# Side-chain swaps in an antibody Fv against TusA

The site on the alphaproteobacterial sulfurtransferase TusA poses a mixed chemical problem. A nonpolar patch of proline, valine, leucine and phenylalanine lies between basic side chains on one helix and acidic ones on another. A binder has to cover the patch while giving any charges it buries a substitute for water. All structures and effects on binding described here are a prediction model's presumably reasonable guesses, not measurements.

Target sequence: MSVTKTLDLKGLKCPLPVLKTRKALTTLQPGDRLEVLTTDPMAAIDIPHFCNEAGHHLIESSTSDTEGTFLLEKGDR

Starting Fv: VH: QVQLVQSGAEVKKPGASVKVSCKAFGYLSTYTLAHWVRQAPGQGLEWVGWILPIDGSTNYAQKFQGRVTMTRDTSISTAYMELSRLRSDDTAVYYCARELLDIDVMGIWGQGTMVTVSS VL: DIQMTQSPSSVSASVGDRVTIACRASESIDEDLNWYQQRPGKAPQLLIYAADNLHSGVPSRFSGSGSGTDFTLTINSLQPEDFATYYCQQSDSDPITFGGGTKLEIK

Structure prediction before any mutation:
Amino acid sequence: MSVTKTLDLKGLKCPLPVLKTRKALTTLQPGDRLEVLTTDPMAAIDIPHFCNEAGHHLIESSTSDTEGTFLLEKGDR
Amino acid sequence: QVQLVQSGAEVKKPGASVKVSCKAFGYLSTYTLAHWVRQAPGQGLEWVGWILPIDGSTNYAQKFQGRVTMTRDTSISTAYMELSRLRSDDTAVYYCARELLDIDVMGIWGQGTMVTVSS
Amino acid sequence: DIQMTQSPSSVSASVGDRVTIACRASESIDEDLNWYQQRPGKAPQLLIYAADNLHSGVPSRFSGSGSGTDFTLTINSLQPEDFATYYCQQSDSDPITFGGGTKLEIK
């Protein structure tokens, strides 16, 4: 599994994790993969919802009350 | 294509408040920022702040902290900027601008709202 | 805050000329630099985003370049409709900041 970029957003609170994830995806090409690391539990709601709205793919996620890891793939929509 | 339509020109006295609206026609994601940018007559562009429609979170330029309030009503696709304790150097055209979903840049601009503050 | 210094503040040029406008950031902004055109009495319009990407519908005579702190907008073969003021804007970090503008006067 190839990851084009890892984005460390630990310590950041809503809405910063989703805004920075969106910004990072603007720099990628369709099919590129982005790993996002978070600690804000709102990211588990915002990042999947944003991906669905923007046409990006949530490949994998691992979330707890204190940490989140999201593997995203840039969509072509 | 999305269009932004702003409320009409306002004339205010010093000390008053003004509230400018910006209605979006067409689809815009609630995860795209709505910016407010102003331009005094004959001057350059000055960023006032942004609001994120999904949750109403805001970030204001420091010079406007305490005087500006940005809100939105997602049910009518409308963003608002209210500026209080107006003074003559607040005279400007106030623009709303929306970011494009696939790029994080102000790609869609309203027509501007002239706010004139005079005694 | 990131200061954006734009030069020249104004330029007068003839139709067909090549014009170059410079924008300098007070610290590195990578490629997070956008260019806007504002015709008299109109709202700004996006020309170039992320330093060198033409926005949809922008004529190919416009181009951008640069990375880090130094950026340029180039207009090849200047046309009468290019009479406008041009602004650079960084989107690397809040607060969002603009250059002071470059007024392009034709002839």
């Amino acid at each position: 599994m190839s990851v084009t970029k890892t984005l460390d957003l630990k310590g950041l609170k809503c809405p910063l994790p989703v805004l920075k994830t969106r910004k990072a995806l603007t720099t990628l090409q369709p099919g590129d993969r982005l790993e996002v690391l978070t600690t804000d539990p709102m990211a588990a709601i915002d990042i999947p919802h944003f991906c669905n709205e923007a046409g990006h793919h949530l490949i994998e996620s691992s979330t707890s009350d204190t940490e989140g890891t999201f593997l995203l793939e840039k969509g072509d929509r | 294509q999305v269009q932004l339509v702003q409320s009409g020109a306002e004339v205010k006295k010093p000390g008053a408040s003004v509230k400018v609206s910006c209605k979006a026609f067409g689809y815009l994601s609630t995860y795209t920022l709505a910016h407010w940018v102003r331009q005094a007559p004959g001057q350059g562009l000055e960023w006032v702040g942004w609001i994120l429609p999904i949750d109403g979170s805001t970030n204001y330029a420091q010079k406007f902290q305490g005087r500006v309030t940005m809100t939105r009503d997602t049910s009518i696709s409308t963003a608002y900027m209210e500026l209080s304790r107006l003074r003559s150097d607040d005279t400007a055209v106030y623009y709303c601008a929306r970011e494009l979903l696939d790029i994080d840049v102000m790609g869609i601009w309203g027509q501007g709202t002239m706010v004139t503050v005079s005694s | 805050d990131i200061q954006m210094t734009q030069s020249p503040s104004s330029v007068s040029a003839s139709v067909g000329d090549r014009v170059t406008i410079a924008c300098r950031a007070s610290e590195s902004i990578d490629e997070d630099l956008n260019w806007y055109q504002q015709r008299p009495g109109k709202a700004p319009q996006l020309l170039i985003y992320a330093a060198d990407n033409l926005h949809s519908g922008v004529p190919s005579r416009f181009s951008g370049s640069g990375s880090g702190t130094d950026f340029t907008l180039t207009i090849n073969s200047l046309q009468p409709e290019d009479f406008a003021t041009y602004y650079c804007q960084q989107s690397d970090s809040d607060p969002i900041t603009f250059g002071g503008g470059t007024k392009l006067e034709i002839k």

Numbering runs sequentially along each chain, without an antibody scheme. At the start, heavy-chain Leu33, Trp50 and Leu52 gather around target Leu19, and heavy-chain Tyr31 lies against target Val18, His49 and Phe50. CDR-H3 engages target Arg22 and shares target Lys23 with the light chain. Each variant is built on and compared with the template, the highest-ranking design so far.

## Heavy-chain Leu52Val and light-chain Asp92Gly

Heavy-chain Leu52 in CDR-H2 rests on target Pro15 and Leu19, while light-chain Asp92 in CDR-L3 grazes target Lys23. The variant ranks far lower than the template. No reliable pose emerges. Valine may be too short to cover the patch, or glycine may loosen its loop.

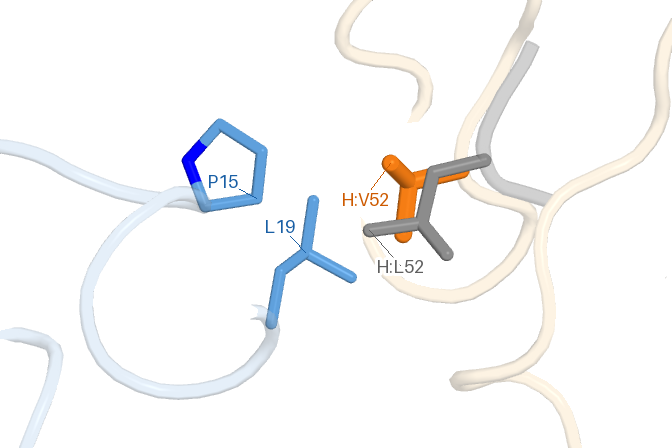
Heavy-chain Leu52Val beside target Pro15 and Leu19, with the old side chain gray, the new one orange and target residues blue. Only one of the repeated predictions is pictured each time, with dashes for its possible hydrogen bonds; only those that persist from model to model count as bonds in the text.

## Heavy-chain Val105Ala

Heavy-chain Val105 in CDR-H3 has no lasting contact with the target. Trimming it to alanine ranks far higher, and this variant becomes the template.

Alanine makes no steady contact either, but other heavy-chain residues gain some: Tyr31 meets target Glu53, the Leu101 backbone hydrogen-bonds to target Arg22, and Asp102 forms a salt bridge with target Lys74. The smaller side chain probably lets the loop settle into a better-fitting shape.

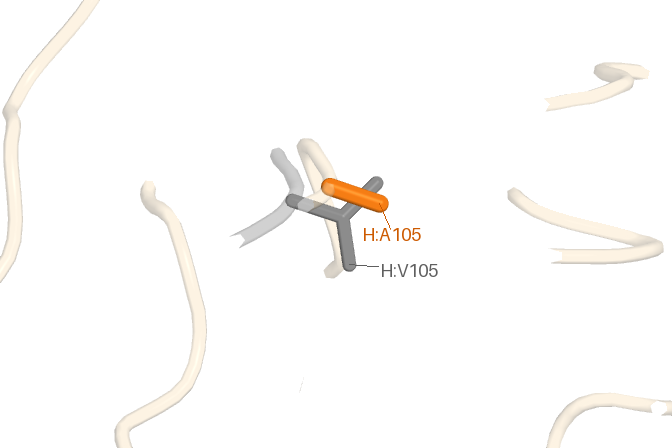
Heavy-chain Val105Ala, with no target residue near enough to draw.

## Heavy-chain Ile54Lys and Asp104Glu

In the heavy chain, Ile54 of CDR-H2 brushes target His49, and Asp104 of CDR-H3 lies against target Lys23 in a salt bridge. This pair ranks lower. Glutamate keeps both interactions, while the new lysine only skims target Asp46 and His49. The contacts offer no clear explanation, though longer, flexible charged side chains may be costlier to hold in place.

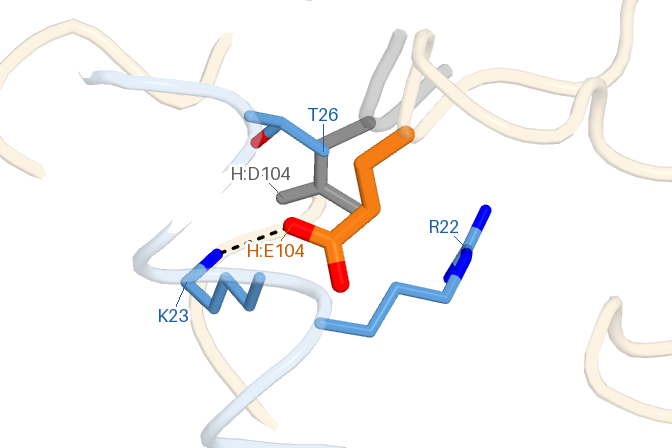
Heavy-chain Asp104Glu with target Arg22, Lys23 and Thr26.

## Heavy-chain Leu33Phe and Leu101Trp

Heavy-chain Leu33 in CDR-H1 touches target Leu19. Heavy-chain Leu101 sits on target Ala54 and offers its backbone to target Arg22. With both enlarged, the design ranks far lower, and it cannot be placed on the target with confidence. Either rigid ring could be too bulky for a space that accommodates leucine.

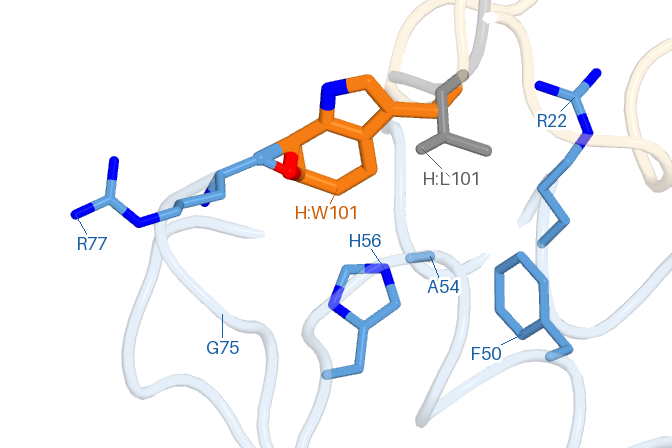
Heavy-chain Leu101Trp among target Arg22, Phe50, Ala54, His56 and Arg77.

## Heavy-chain Tyr31Glu and Asp55Glu

Heavy-chain Tyr31 contacts target Val18, His49, Phe50 and Glu53, with a hydrogen bond to the histidine. Heavy-chain Asp55 in CDR-H2 just reaches target Cys14 and Pro15. The result ranks far lower.

The pose shifts, with heavy-chain Glu31 pairing with target Arg22 and heavy-chain Glu55 grazing target Pro15. Heavy-chain Trp50 slides from target Leu19 to Pro15 and Leu16, and heavy-chain Ser29 loses its hydrogen bond to target Glu53. New charge pairing apparently cannot make up for the lost aromatic packing, although neither swap is tested alone.

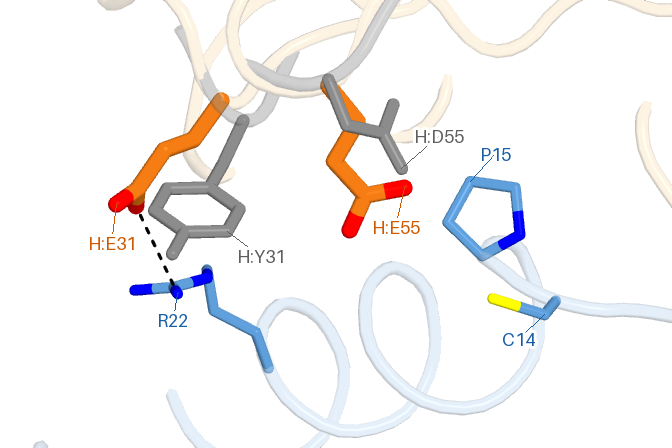
Heavy-chain Tyr31Glu and Asp55Glu near target Cys14, Pro15 and Arg22, with the old binder laid onto the new pose.

## Heavy-chain Leu52Trp and Leu101Glu

Heavy-chain Leu52 covers target Pro15 and Leu19, and heavy-chain Leu101 meets target Arg22 and Ala54. Together the swaps rank far lower. Tryptophan keeps the old contacts and adds target Val18, but glutamate gives up the backbone hydrogen bond and only skirts target Arg22, Ala54 and Arg77. A poorly paired charge may outweigh the extra packing, or the large ring may itself fit badly.

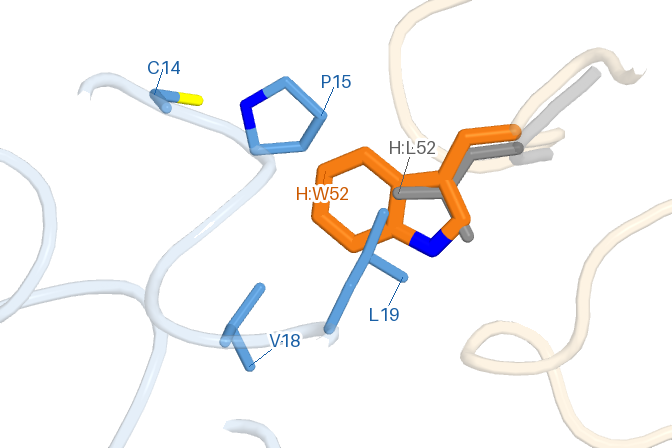
Heavy-chain Leu52Trp against target Cys14, Pro15, Val18 and Leu19.

## Heavy-chain Tyr31Val and Leu101Asn

The ring of heavy-chain Tyr31 spans target Val18, His49, Phe50 and Glu53, while heavy-chain Leu101 adjoins target Arg22 and Ala54. This variant ranks far lower, and its position on the target is uncertain. Valine lacks tyrosine's reach and hydroxyl, and asparagine is more polar than leucine, so both could erode the packing.

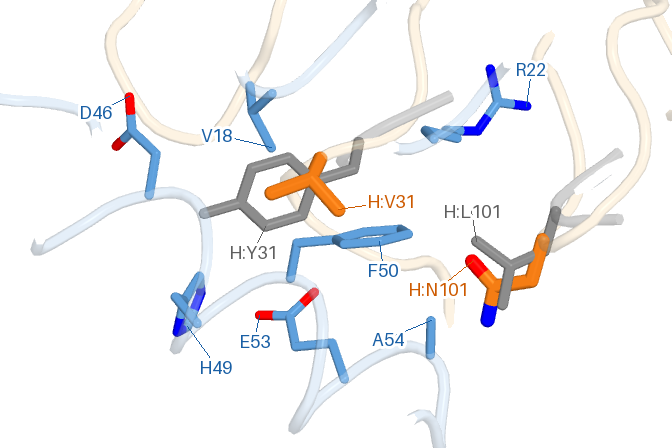
Heavy-chain Tyr31Val and Leu101Asn with target Val18, Arg22, His49, Phe50, Glu53 and Ala54.

## Heavy-chain Leu101Thr and light-chain Asp92Tyr

Heavy-chain Leu101 leans on target Ala54 and bonds through its backbone to target Arg22, whereas light-chain Asp92 hardly reaches target Lys23. The combination ranks higher, and both swaps enter the template.

Threonine only brushes target Arg22 and Thr26, and tyrosine stays at the fringe of target Lys23, so the contacts do not account for the gain. A change in loop shape or one less acid on an acidic binding surface might contribute.

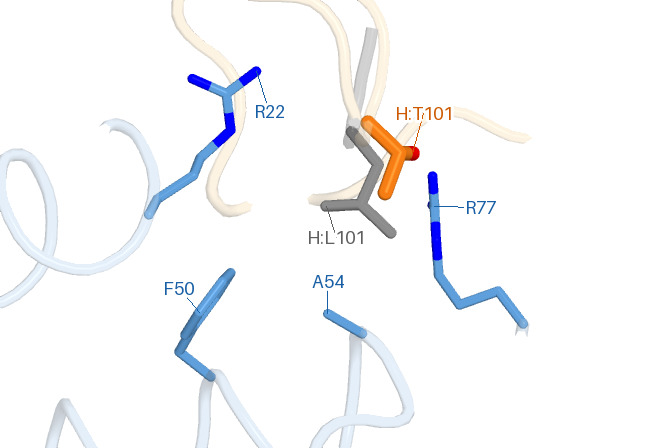
Heavy-chain Leu101Thr near target Arg22, Phe50, Ala54 and Arg77.

## Heavy-chain Leu100Asp and Ile103Glu

Heavy-chain Leu100 and Ile103, both in CDR-H3, hydrogen-bond to target Arg22 through their backbones. Making them acidic ranks far lower. Those bonds survive, so the cause seems to lie elsewhere. The loop already carries heavy-chain Glu99, Asp102 and Asp104, and further negative charge may strain it through repulsion.

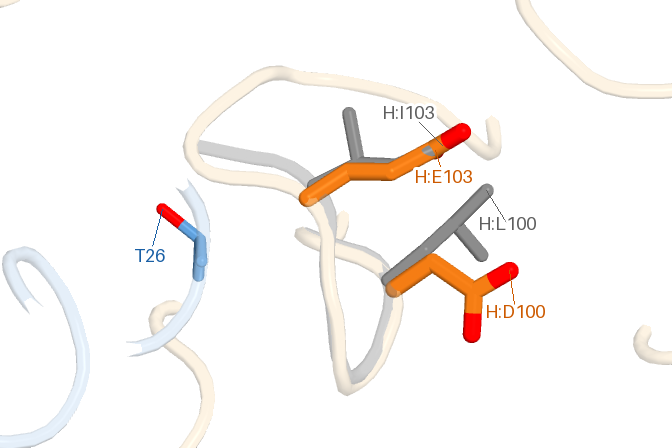
Heavy-chain Ile103Glu and Leu100Asp with target Thr26.

## Heavy-chain Thr30Leu and Thr101Asp

In this template, heavy-chain Thr30 in CDR-H1 hydrogen-bonds to target Glu53 through both backbone and side chain. Heavy-chain Thr101 lightly touches target Arg22 and Thr26. The variant ranks far lower and yields no trustworthy pose. Leucine removes a hydroxyl suited to the target's carboxylate, and aspartate adds another acid to CDR-H3; either could be responsible.

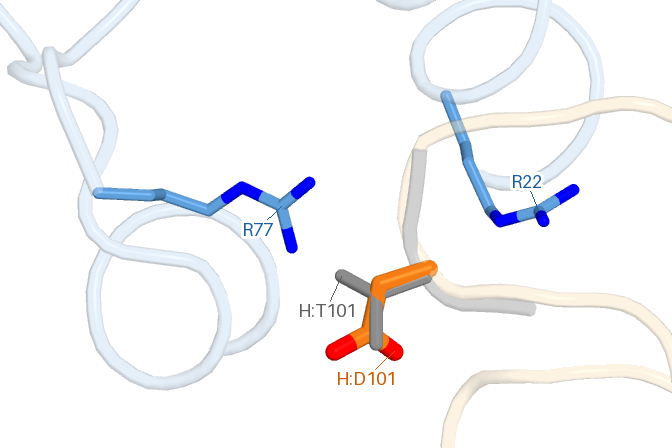
Heavy-chain Thr101Asp near target Arg22 and Arg77, with the variant laid onto the earlier design's pose.

## Heavy-chain Thr101Leu and Asp104Ile

Heavy-chain Thr101 skims target Arg22 and Thr26, and heavy-chain Asp104 forms a salt bridge with target Lys23. The ranking is about level, so the template stays.

Leucine regains its backbone bond to target Arg22 and its contact with Ala54, while isoleucine lies along target Lys23 and Thr26. However, heavy-chain Thr30 and Tyr31 let go of target Glu53. The gains and losses plausibly cancel.

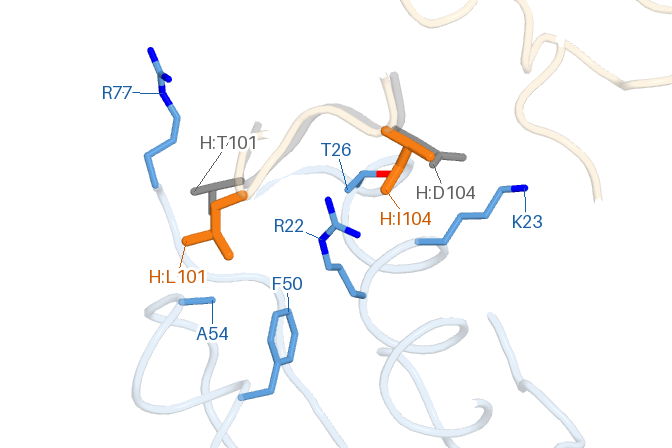
Heavy-chain Thr101Leu and Asp104Ile with target Arg22, Lys23, Thr26 and Ala54.

## Heavy-chain Leu100Asn and Asp104Tyr

The backbone of heavy-chain Leu100 bonds to target Arg22, and heavy-chain Asp104 pairs with target Lys23. These swaps rank about the same as the template and are not kept. Asparagine preserves the backbone bond, tyrosine rests against target Lys23, and the backbone of light-chain Tyr92 gains a hydrogen bond to that lysine. The new contacts may offset the missing salt bridge.

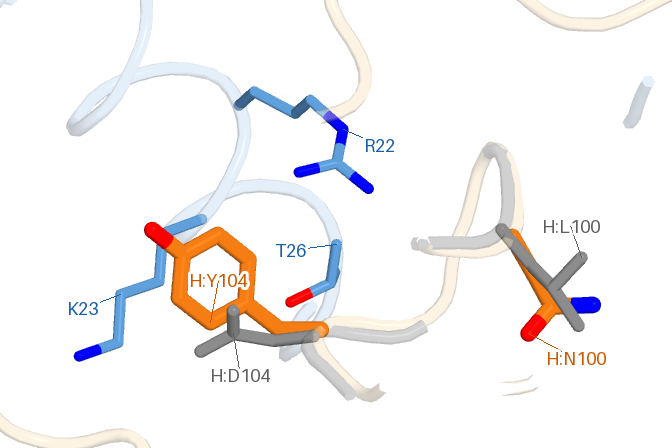
Heavy-chain Asp104Tyr and Leu100Asn beside target Arg22, Lys23 and Thr26.

## Light-chain Ser91Thr

Light-chain Ser91 in CDR-L3 makes a backbone hydrogen bond to target Lys23. The rank hardly moves, and serine stays. Threonine makes the same bond, as expected if there is room for its added methyl group.

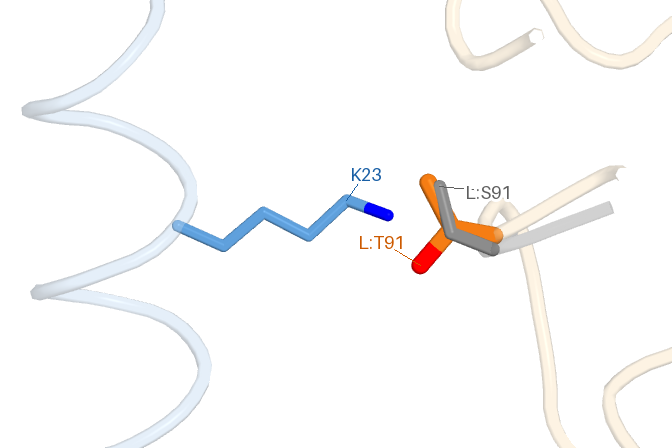
Light-chain Ser91Thr next to target Lys23.

## Heavy-chain Ser57Tyr and Leu100Val

Heavy-chain Ser57 in CDR-H2 sits against target Pro15, and heavy-chain Leu100 presents its backbone to target Arg22. This design ranks lower. Valine retains the backbone bond and tyrosine extends over target Cys14 as well as Pro15, but heavy-chain Asp55 now lies close to target Asp46. Repulsion between these acids may cost more than the wider contact returns.

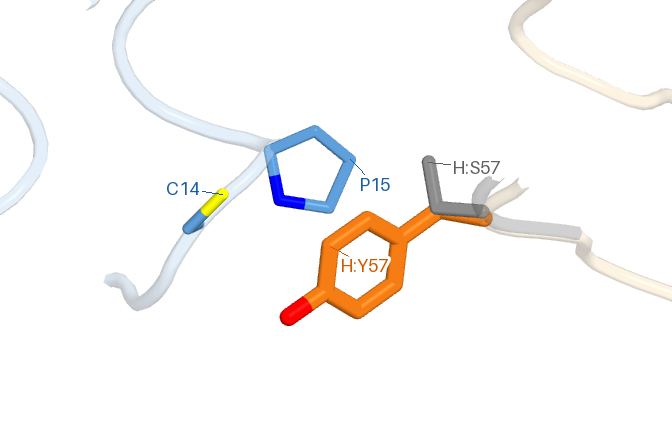
Heavy-chain Ser57Tyr by target Cys14 and Pro15.

## Heavy-chain Asp55His and Asp104Ile

Heavy-chain Asp55 has only glancing contact with target Cys14 and Pro15, while heavy-chain Asp104 is salt-bridged to target Lys23. With both acids replaced, the variant ranks higher and becomes the template.

Histidine nestles against target Cys14 and Asp46 and hydrogen-bonds to the latter. Heavy-chain Tyr31 also gains packing and a hydrogen bond with that aspartate. Isoleucine covers target Arg22, Lys23 and Thr26, presumably using their hydrocarbon portions. A donor probably suits target Asp46 better than another acid does, but no variant isolates either swap.

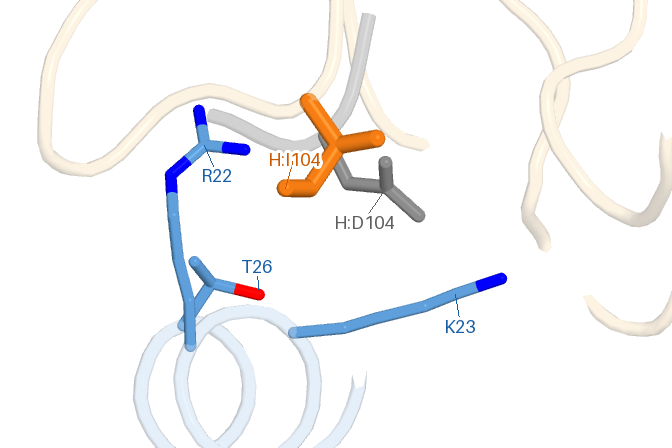
Heavy-chain Asp104Ile against target Arg22, Lys23 and Thr26.

## Heavy-chain Tyr31Asn and Thr101Tyr

Heavy-chain Tyr31 now touches target Val18, Asp46, His49, Phe50 and Glu53, hydrogen-bonding to the aspartate and histidine. Heavy-chain Thr101 has settled on target Ala54, with a backbone bond to target Arg22. Swapping both ranks far lower.

Asparagine reaches only target Phe50 and, by a hydrogen bond, Glu53. The new tyrosine touches target Ala54 without the backbone bond, and heavy-chain Thr30 loses its own backbone bond to target Glu53. Removing the ring at heavy-chain position 31 is a likely cause, though bulk at 101 may share the blame.

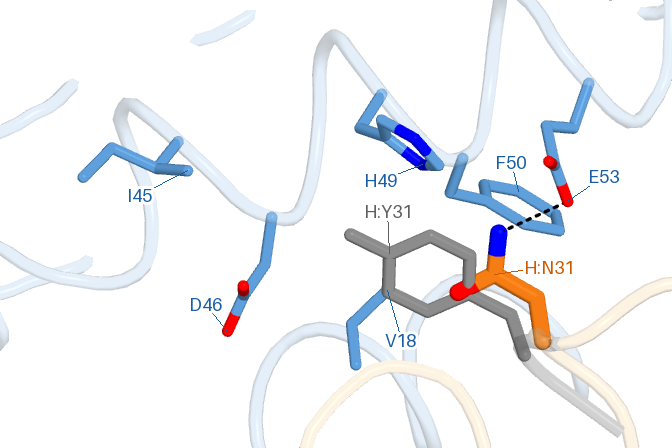
Heavy-chain Tyr31Asn among target Val18, Ile45, Asp46, His49, Phe50 and Glu53.

## Heavy-chain Ile103Thr

Heavy-chain Ile103 engages target Arg22 through its backbone. The variant roughly ties with the template, which is retained. Threonine keeps the hydrogen bond, suggesting that this position does not need a large hydrophobic side chain.

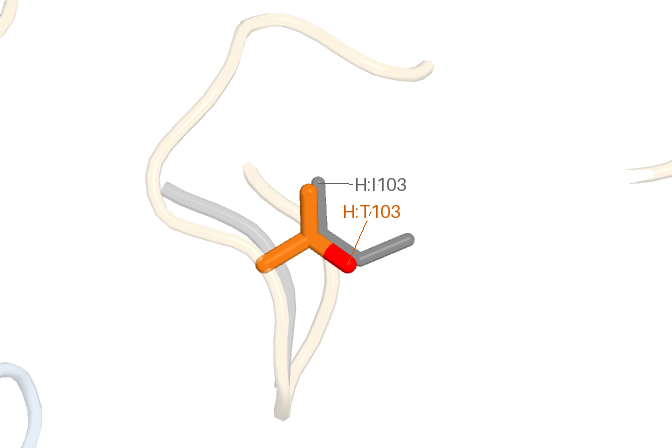
Heavy-chain Ile103Thr, with no target residue close enough to show.

## The resulting design and what the site favors

The best design overall carries heavy-chain Asp55His, Leu101Thr, Asp104Ile and Val105Ala with light-chain Asp92Tyr. It ranks far higher than the start, and its interface is predicted with confidence.

Final Fv: VH: QVQLVQSGAEVKKPGASVKVSCKAFGYLSTYTLAHWVRQAPGQGLEWVGWILPIHGSTNYAQKFQGRVTMTRDTSISTAYMELSRLRSDDTAVYYCARELTDIIAMGIWGQGTMVTVSS VL: DIQMTQSPSSVSASVGDRVTIACRASESIDEDLNWYQQRPGKAPQLLIYAADNLHSGVPSRFSGSGSGTDFTLTINSLQPEDFATYYCQQSYSDPITFGGGTKLEIK

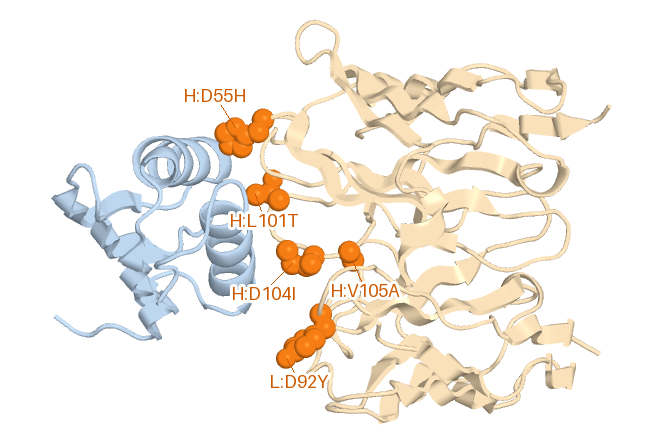
The whole final complex, with the target pale blue, the binder pale orange and side chains that differ from the start as orange spheres.

Over the nonpolar patch, the predictions favor heavy-chain Leu33, Trp50 and Leu52 around target Leu19, with the small heavy-chain Ser57 beside target Pro15. They also favor tyrosine at heavy-chain 31, where a ring and hydroxyl serve both the patch and its polar edge. Every variant replacing it ranks far lower, although each includes a second swap. Facing the target's acids, they favor hydrogen-bond donors: heavy-chain Ser29 and Thr30 for target Glu53, and heavy-chain Tyr31 and His55 for target Asp46.

The target's bases are best met by well-placed acids, with heavy-chain Glu99 at target Arg22, heavy-chain Asp102 at target Lys74 and light-chain Asp32 at target Lys23. Backbone bonds from heavy-chain 100, 101 and 103 and light-chain 91 complete the network, and these positions accept some neutral substitutes. Heavy-chain 104 can trade its charge for nonpolar packing. The clearest single gain comes from alanine at heavy-chain 105, which seems to act through loop shape.

The predictions disfavor adding acids at heavy-chain 100, 101 or 103, placing large rings at 101, resizing the leucines over the patch, and bringing a carboxylate close to target Asp46. These cautions all rest on paired swaps, so the share of each remains an inference.